Researcher: What surface of the target does the binder cover?

Modeller: The target is a DUF1499 domain-containing protein from Methylobacter sp. The site is mostly loops, with a little strand and helix, and mixes aromatic, aliphatic and charged side chains.

Researcher: Here is the target sequence: MTILSGESQAGDNPGLLPTCPDTPNCVSSQAPDSSHFVAPFRLKVPSSQGWESFMRILASQPGTKISRFSANALHAEAVSRVFRFVDDIDAVLDEAAGVIHIRSASRLGYSDFGVNRKRVEQLRLQLQQQHIIV

And here is the starting design, a 70-residue minibinder: QLSRKEQREEFKKRFEEFKEEAKYEYDELKRRKARGGGDDDDDDDEELEEIESEMKKYSEMYDKLMREEQ

Predicted structure:
Amino acid sequence: MTILSGESQAGDNPGLLPTCPDTPNCVSSQAPDSSHFVAPFRLKVPSSQGWESFMRILASQPGTKISRFSANALHAEAVSRVFRFVDDIDAVLDEAAGVIHIRSASRLGYSDFGVNRKRVEQLRLQLQQQHIIV
Amino acid sequence: QLSRKEQREEFKKRFEEFKEEAKYEYDELKRRKARGGGDDDDDDDEELEEIESEMKKYSEMYDKLMREEQ
């Protein structure tokens, strides 16, 4: 199944993720401050292969659906089973640097008690286990 | 964009609204499992674990929020 087809409107500002609000319920690999910062995923495979593998792994996560994607950007939503809280996940591929930048943010609440950072680090582990990233 | 206070209030409202539904669903699954349910006990166990995990996570978030308001 190819999930790279169809999306052509991504990239008004290619390579940029939405900024984190000042609440402690957002992490981003492009955040300038340590409280929101999370390391990007550094690819060790060709960028298009890494991007496709990343999207497949992300879409396999519980309650997670990619709603928009292109060759170098995506938006996904993770919805909890019972309480139906929604976390937004955005990612962009930086081909020149060989990295995938990621943002994970809760829509509601003040503190996420580390949920968004944990999501990113669990994805990191899975990507490492499949030899996609360093 | 909701302010920090507004985001906290909406979280509290959502949690209070759904916690009784979560408890009801949990109890229904336990009753179904106790009846010797049928053909797939593994799915029921997984669903119970998901509900327990969500209830634990969001109850801890709620409790911390309420302490900070004290």
């Amino acid at each position: 199944m190819t999930i790279l087809s169809g999306e052509s409107q991504a990239g008004d500002n290619p390579g940029l993720l939405p900024t984190c609000p000042d609440t402690p319920n957002c992490v981003s690999s492009q955040a300038p401050d340590s409280s929101h910062f999370v390391a990007p995923f550094r690819l060790k495979v060709p960028s298009s292969q890494g991007w496709e593998s990343f999207m497949r792994i992300l879409a396999s996560q519980p309650g997670t659906k990619i709603s928009r994607f292109s060759a170098n950007a995506l938006h996904a939503e993770a919805v909890s089973r019972v309480f139906r809280f929604v976390d937004d996940i955005d990612a962009v591929l930086d081909e020149a640097a060989g990295v995938i930048h990621i943002r994970s943010a809760s829509r509601l609440g003040y503190s996420d008690f580390g949920v968004n950072r944990k999501r990113v680090e669990q994805l990191r582990l899975q990507l490492q286990q499949q030899h996609i990233i360093v | 964009q909701l302010s920090r206070k507004e985001q906290r209030e909406e979280f509290k409202k959502r949690f209070e609204e759904f916690k009784e539904e979560a408890k009801y669903e949990y109890d229904e699954l336990k009753r179904r499992k106790a009846r010797g349910g049928g053909d797939d006990d593994d799915d029921d166990d997984e669903e119970l674990e998901e509900i327990e995990s969500e209830m634990k996570k969001y109850s801890e978030m709620y409790d911390k929020l309420m302490r900070e308001e004290q």

Modeller: That binder has two helices joined by a loop, and no reliable placement on the target. Every structure and outcome we discuss is a computed prediction, unconfirmed by experiment. Edits are always to the binder, and each design is compared with the best so far, the baseline.

Researcher: What does Q7T do, in the first helix?

Modeller: Computed binding stays about level. With either glutamine or the shorter threonine, the binder's position is uncertain, so there are no contacts to interpret. The starting design remains the baseline.

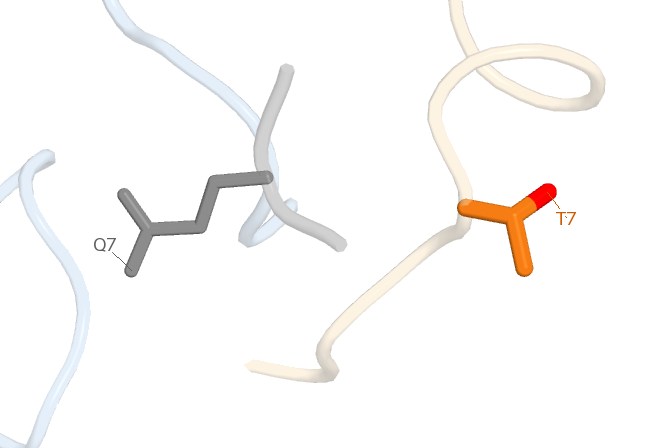
Q7T, with no target residue near enough to draw; close-ups show old side chains in gray, new ones in orange and target residues in blue. The close-ups each come from a single predicted structure, whose polar contacts are dashed; a bond that most other predictions lack is treated as absent in the text.

Researcher: And Q7K, together with I51V in the second helix?

Modeller: Computed binding goes up, and this becomes the baseline. The binder now has a defined position. K7 lies against target L108 and G109, making a backbone-to-backbone hydrogen bond with G109, while V51 meets target R81 and V82. That bond doesn't require lysine specifically, and neither edit can be credited separately.

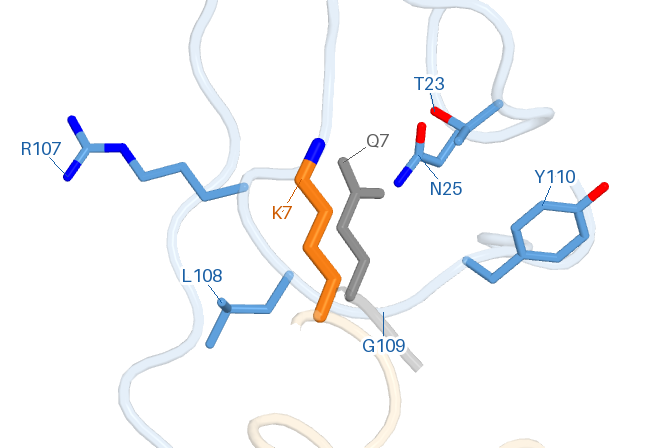
Q7K beside target R107, L108, G109 and Y110.

Researcher: How about K19P and K64R, one in each helix?

Modeller: The pair underperforms in silico and is dropped. In the baseline, K19 rests against target F83 and K64 against target F113, but the new design can't be placed reliably. Arginine keeps the charge, whereas proline disrupts helical hydrogen bonding, making K19P the likelier, though unproven, cause.

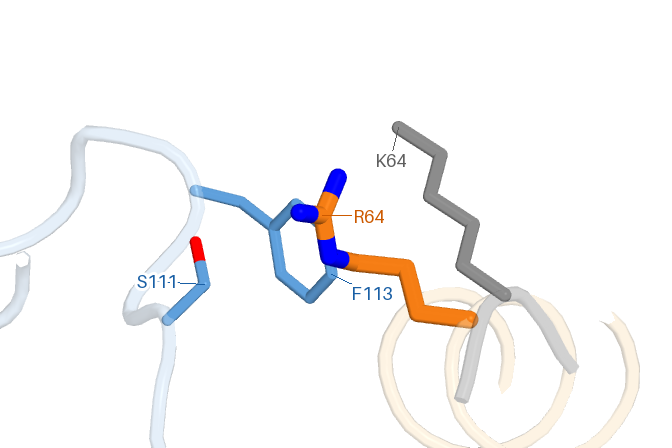
K64R near target S111 and F113.

Researcher: What happens with R14K in the first helix and Y58F in the second?

Modeller: Computed binding goes down, so the baseline stands. R14 hydrogen-bonds to the backbone of target R84 and leans on target F85, while Y58 sits against target S80, F83 and F85. After the edits, the docking is uncertain. Losing either arginine's flat, hydrogen-bonding head or tyrosine's hydroxyl could be responsible.

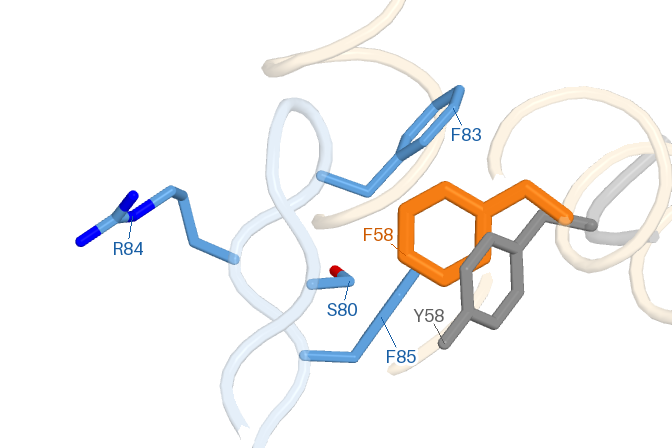
Y58F with target S80, F83, R84 and F85.

Researcher: And F11L alone, in the first helix?

Modeller: It underperforms in silico and isn't kept. F11 contacts target F85 and G109, and with leucine no dependable arrangement emerges. Since leucine is also hydrophobic, I infer that the size or flatness of the ring matters, perhaps for spanning those two segments of the target.

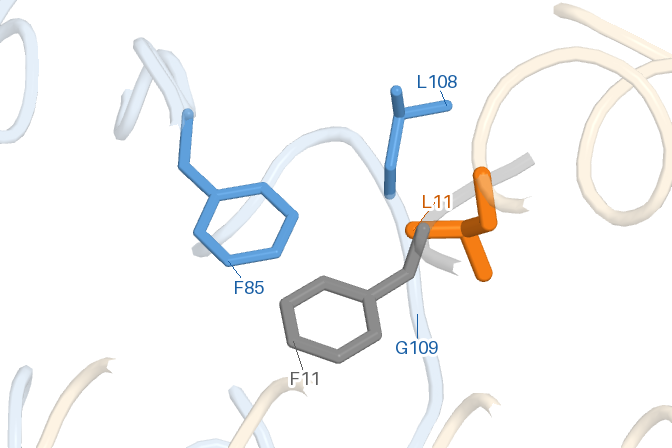
F11L among target F85, L108 and G109.

Researcher: What about K7L, K19V and L29E in the first helix, with K64W in the second?

Modeller: Computed binding falls steeply, and all are discarded. The baseline has K7 at target L108 and G109, K19 at target F83, L29 grazing target R81, and K64 at target F113. Hydrophobic replacements for the lysines might seem to suit those neighbours, yet the binder loses its defined position. The cause can't be narrowed to one edit.

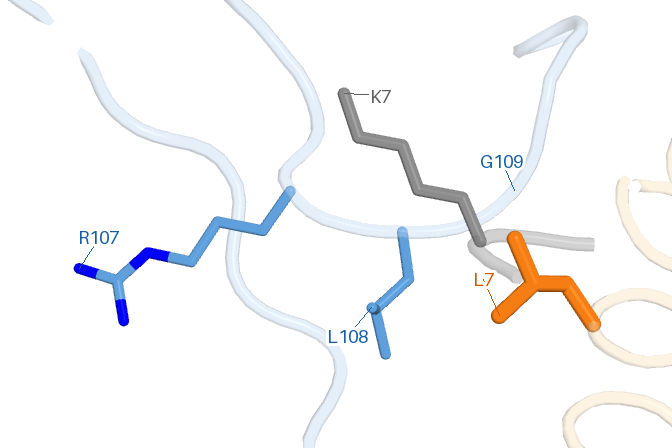
K7L next to target R107, L108 and G109.

Researcher: Take K7R, K19V and E25M in the first helix, plus E54Q in the second.

Modeller: This design underperforms badly in silico, leaving the baseline unchanged, and its placement is unresolved. Besides altering the K7 and K19 contacts, it removes two acids. E25 forms a salt bridge with target R81, and E54 hydrogen-bonds to target S80 and the backbone of target R81, V82 and F83. A carboxylate suits a row of backbone NH groups, and glutamine swaps one accepting oxygen for a donor. That could contribute, though E54Q isn't isolated.

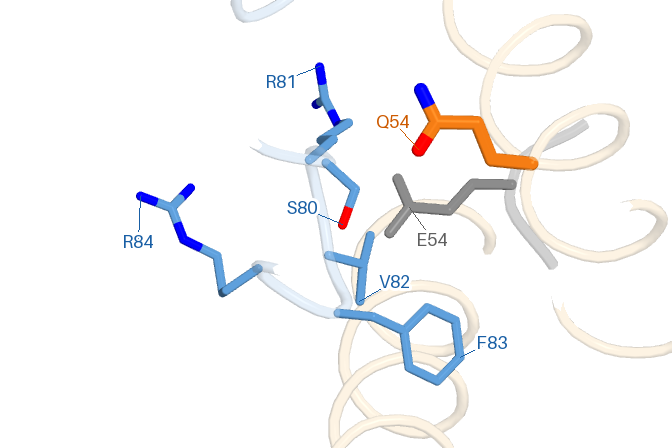
E54Q alongside target S80, R81, V82 and F83.

Researcher: How do R4Y, K7S, R14M and E25S fare, all in the first helix?

Modeller: Down goes computed binding, and none is retained. The baseline's R4 touches target T23 and Y110, K7 meets target L108 and G109, R14 bonds to the backbone of target R84, and E25 pairs with target R81. Methionine can't supply that hydrogen bond, nor serine that salt bridge, which may help explain why the binder no longer settles anywhere convincingly.

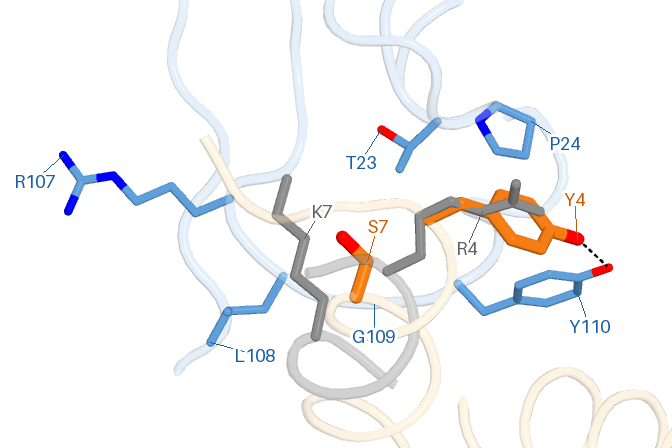
K7S and R4Y near target T23, L108, G109 and Y110.

Researcher: What does F18K do, midway along the first helix?

Modeller: It outperforms the baseline in silico and replaces it. Lysine lies against target F83, as phenylalanine does, while binder K19 loses contact with F83 and binder M61 with target D112. Lysine's hydrocarbon stem can cover a ring while its charge stays in water, which may suit this spot, but the contacts don't explain the gain.

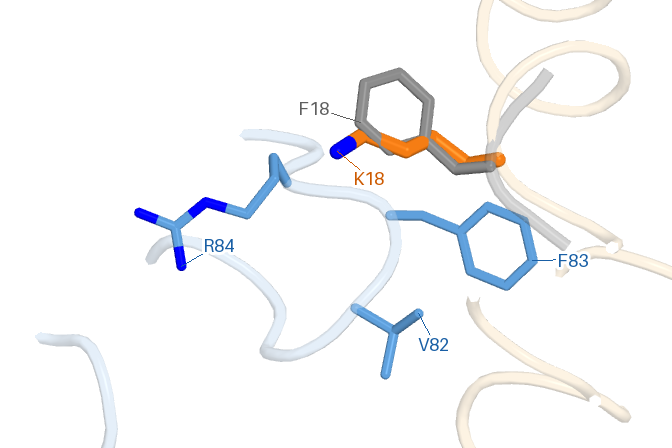
F18K beside target V82, F83 and R84.

Researcher: Then E10M and R14K in the first helix, with E54K and M61F in the second?

Modeller: Computed binding drops sharply, so these are set aside. In the baseline, E10 touches target L108, M61 touches target F113, and R14 and E54 hydrogen-bond to the target's backbone. The edited binder has no trustworthy placement. E54K is a plausible culprit, putting a positive charge where a carboxylate accepts hydrogen bonds, but R14K also recurs from an earlier loss.

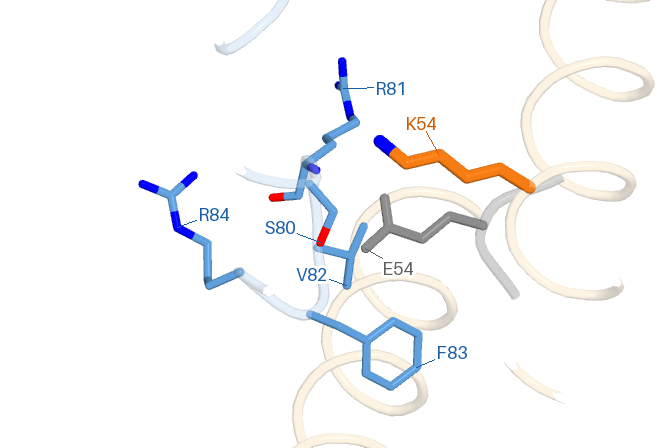
E54K with target S80, R81, V82 and F83.

Researcher: What about R4H, early in the first helix, and M61T, late in the second?

Modeller: Together they underperform in silico, and the baseline holds. R4 has a salt bridge with target D22 and touches target T23; H4 instead rests against and hydrogen-bonds to target Y110. T61 still reaches target F113, but the binder shifts. Its F11 leaves target F85 and G109 for Y110 and F113, its F15 picks up target F85, and its E10 loses target L108. The new contacts apparently don't repay the old.

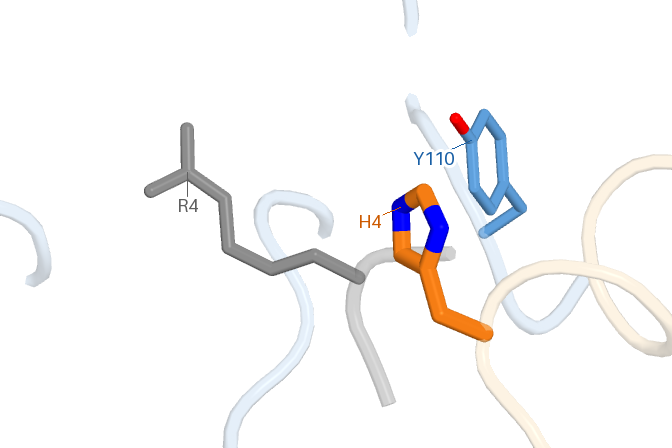
R4H next to target Y110.

Researcher: And K18G in the first helix with Y58H in the second?

Modeller: There is a large fall in computed binding, so neither stays. K18 and Y58 both contact target F83, with Y58 also reaching target S80 and F85. Glycine removes a side chain and tends to loosen helices, while histidine is smaller and more polar than tyrosine. Either could explain why the docking becomes uncertain.

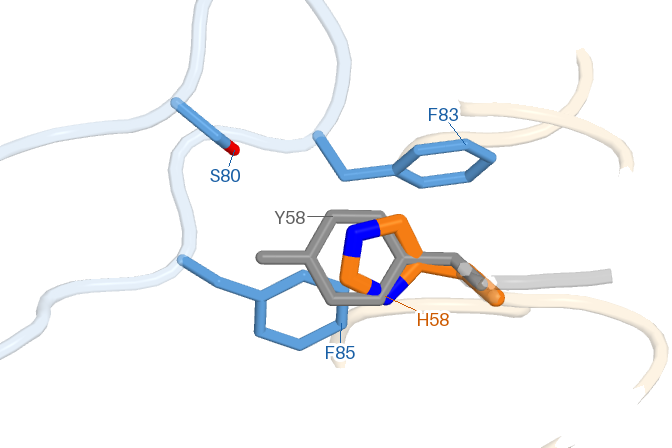
Y58H facing target S80, F83 and F85.

Researcher: What does D40N do, in the connecting loop?

Modeller: Computed binding rises, and N40 joins the baseline. Neither residue touches the target consistently, so contacts offer no explanation. Removing a charge from a long run of aspartates might ease repulsion within the binder, but that is conjecture.

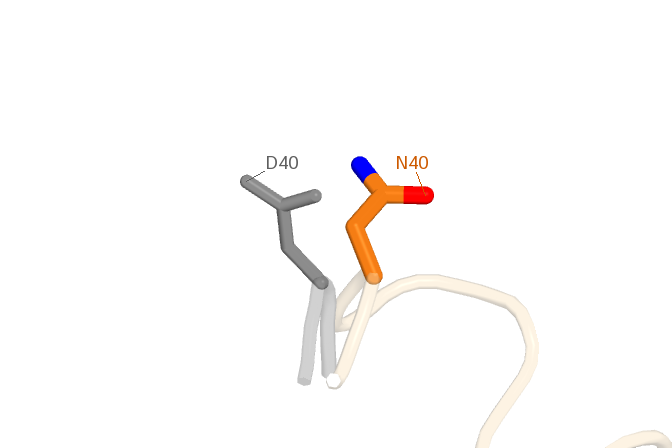
D40N, with no target residue near enough to draw.

Researcher: And M61T by itself?

Modeller: It underperforms by a wide margin in silico and is rejected. M61 now spans target S111 and F113, whereas T61 keeps only F113. Again the binder shifts: its F11 leaves target F85 for Y110 and F113, its F15 gains target F113, and its K7 and E10 lose target L108. Methionine's long, flexible side chain probably holds the binder in register better than short, branched threonine.

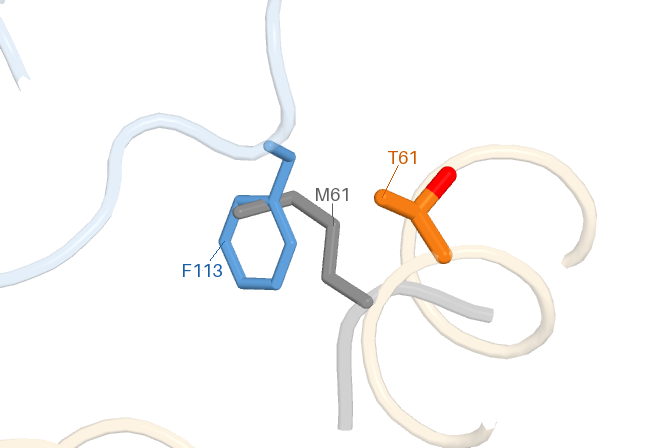
M61T beside target F113.

Researcher: How about F11P in the first helix and Y58M in the second?

Modeller: Computed binding goes down heavily, and the baseline is unchanged. F11 covers target F85, L108 and G109, and Y58 covers target S80, F83 and F85. Both rings around F85 disappear and a proline enters the helix. Either edit could account for the binder's lack of a clear position.

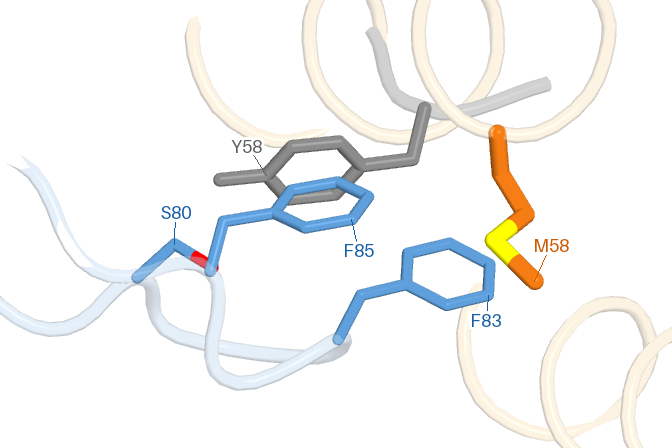
Y58M near target S80, F83 and F85.

Researcher: What happens with K33L, toward the end of the first helix?

Modeller: The design underperforms in silico, so K33 stays. Neither side chain makes a lasting contact with the target. Elsewhere, binder R4 gains a hydrogen bond to target Y110 and binder K7 loses target L108, but these distant changes don't clearly explain the decline.

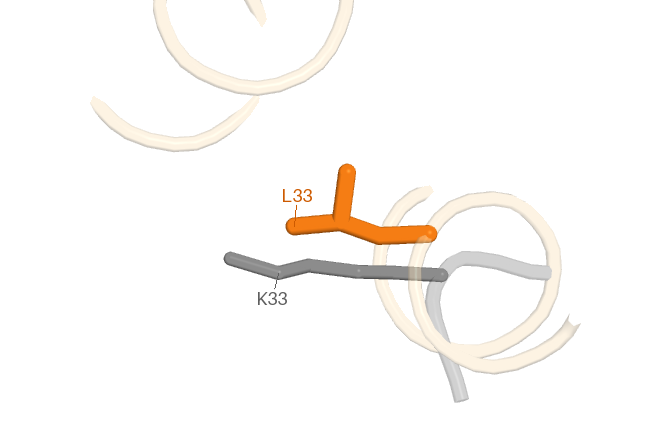
K33L, with no target residue near enough to draw.

Researcher: And F15Y in the first helix with E60K in the second?

Modeller: Up goes computed binding, and both enter the baseline. Y15 keeps the ring contact with target F83, K60 touches target F113 as E60 does, and binder K64 gains target S111. Tyrosine adds a polar tip, and lysine might suit the neighbourhood of acidic target D112, though no salt bridge appears. The credit can't be divided.

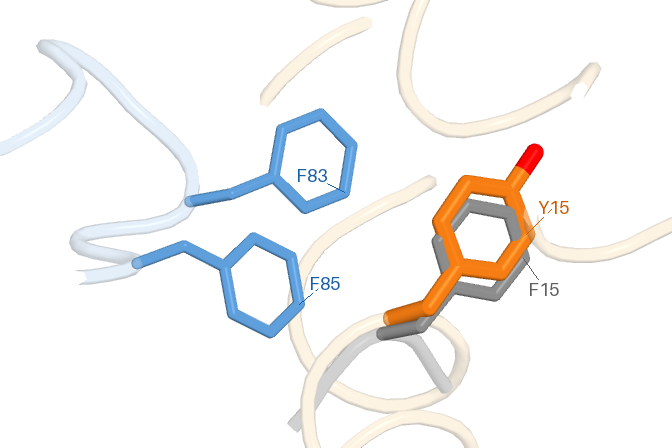
F15Y with target F83 and F85.

Researcher: What does F11K do?

Modeller: It underperforms severely in silico and isn't adopted. The ring lying against target F85, L108 and G109 becomes a flexible, charged chain, and the binder can no longer be placed with confidence. Together with F11L, this suggests that the nonpolar patch favors a broad aromatic face.

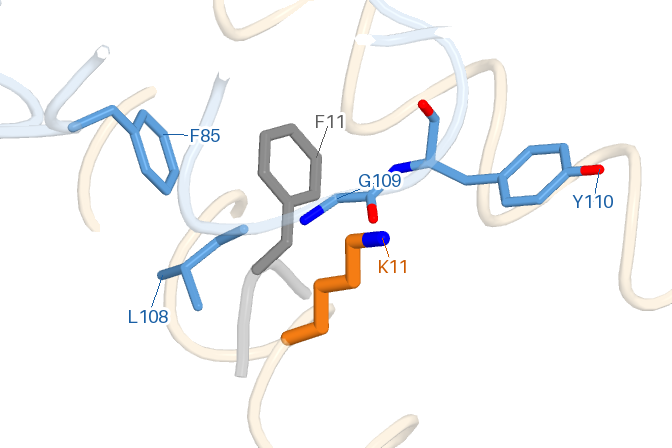
F11K among target F85, L108, G109 and Y110.

Researcher: What about E47A, K57I, Y58F and K64Q, all in the second helix?

Modeller: This design outperforms the baseline in silico and takes its place. A47 gives up the salt bridge with target R81 and only brushes it. I57 keeps K57's contact with target V115 and adds target F113, a sensible match for a hydrophobic side chain. F58 retains target S80, F83 and F85, and Q64 keeps target F113 but loses S111. Elsewhere, binder E21 gains target V82, while binder K19, V51 and E54 lose, respectively, target F83, target R81 and the hydrogen bond to target S80. No edit is isolated, but the hydroxyl at 58 is dispensable here, which casts suspicion on R14K in their earlier pairing.

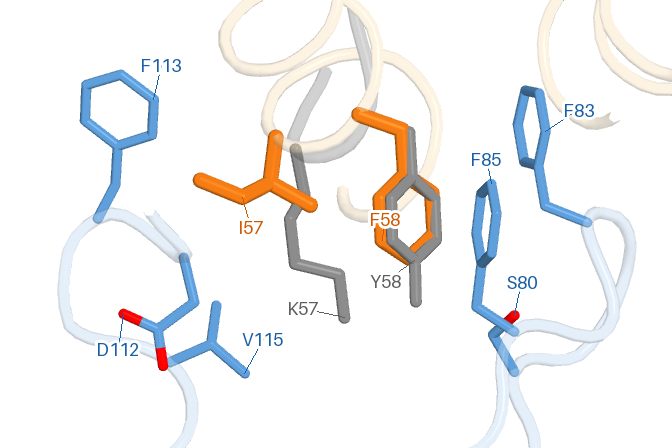
Y58F and K57I with target S80, F83, F85, F113 and V115.

Researcher: Which design is best overall?

Modeller: That one, carrying Q7K, F15Y, F18K, D40N, E47A, I51V, K57I, Y58F, E60K and K64Q. Its predicted binding is far above the starting design's, and its interface is modelled with confidence. Its sequence is: QLSRKEKREEFKKRYEEKKEEAKYEYDELKRRKARGGGDNDDDDDEALEEVESEMKIFSKMYDQLMREEQ

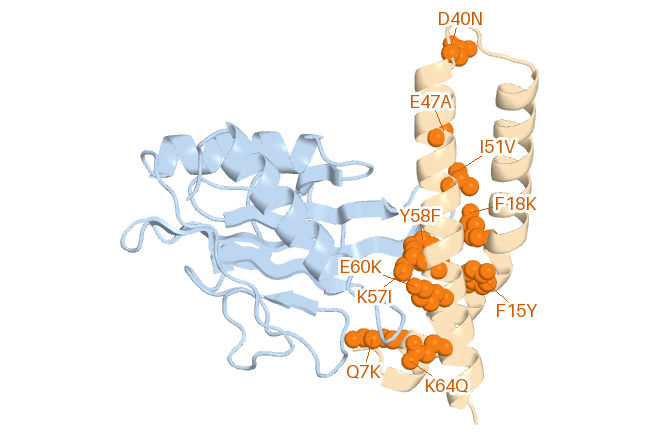
The final complex, with the target in pale blue, the binder in pale orange and side chains that differ from the start as orange spheres.

Researcher: So what does this target want from a binder?

Modeller: The predictions favor two helices covering its exposed phenylalanines. Single edits give the firmest evidence: phenylalanine at binder position 11 against target F85, L108 and G109, methionine at 61 against target F113, and lysine over phenylalanine at 18, beside target F83. The best design also has aromatic rings at 15 and 58 against target F83, and isoleucine at 57 against target F113 and V115.

Around that core, the predictions favor polar anchors: binder E54 at the backbone of target R81 to F83, R14 at the backbone of target R84, K7's backbone at target G109, and salt bridges from R4 to target D22 and E25 to target R81. These positions change only in combination, apart from the neutral Q7T, so their individual worth is less certain.

The predictions argue against losing the ring at 11 or putting threonine at 61 and, more tentatively, against replacing R14 or E54 or putting proline or glycine in the helices. They also caution against adding hydrophobic residues indiscriminately, since K33L lowers computed binding without any steady contact with the target.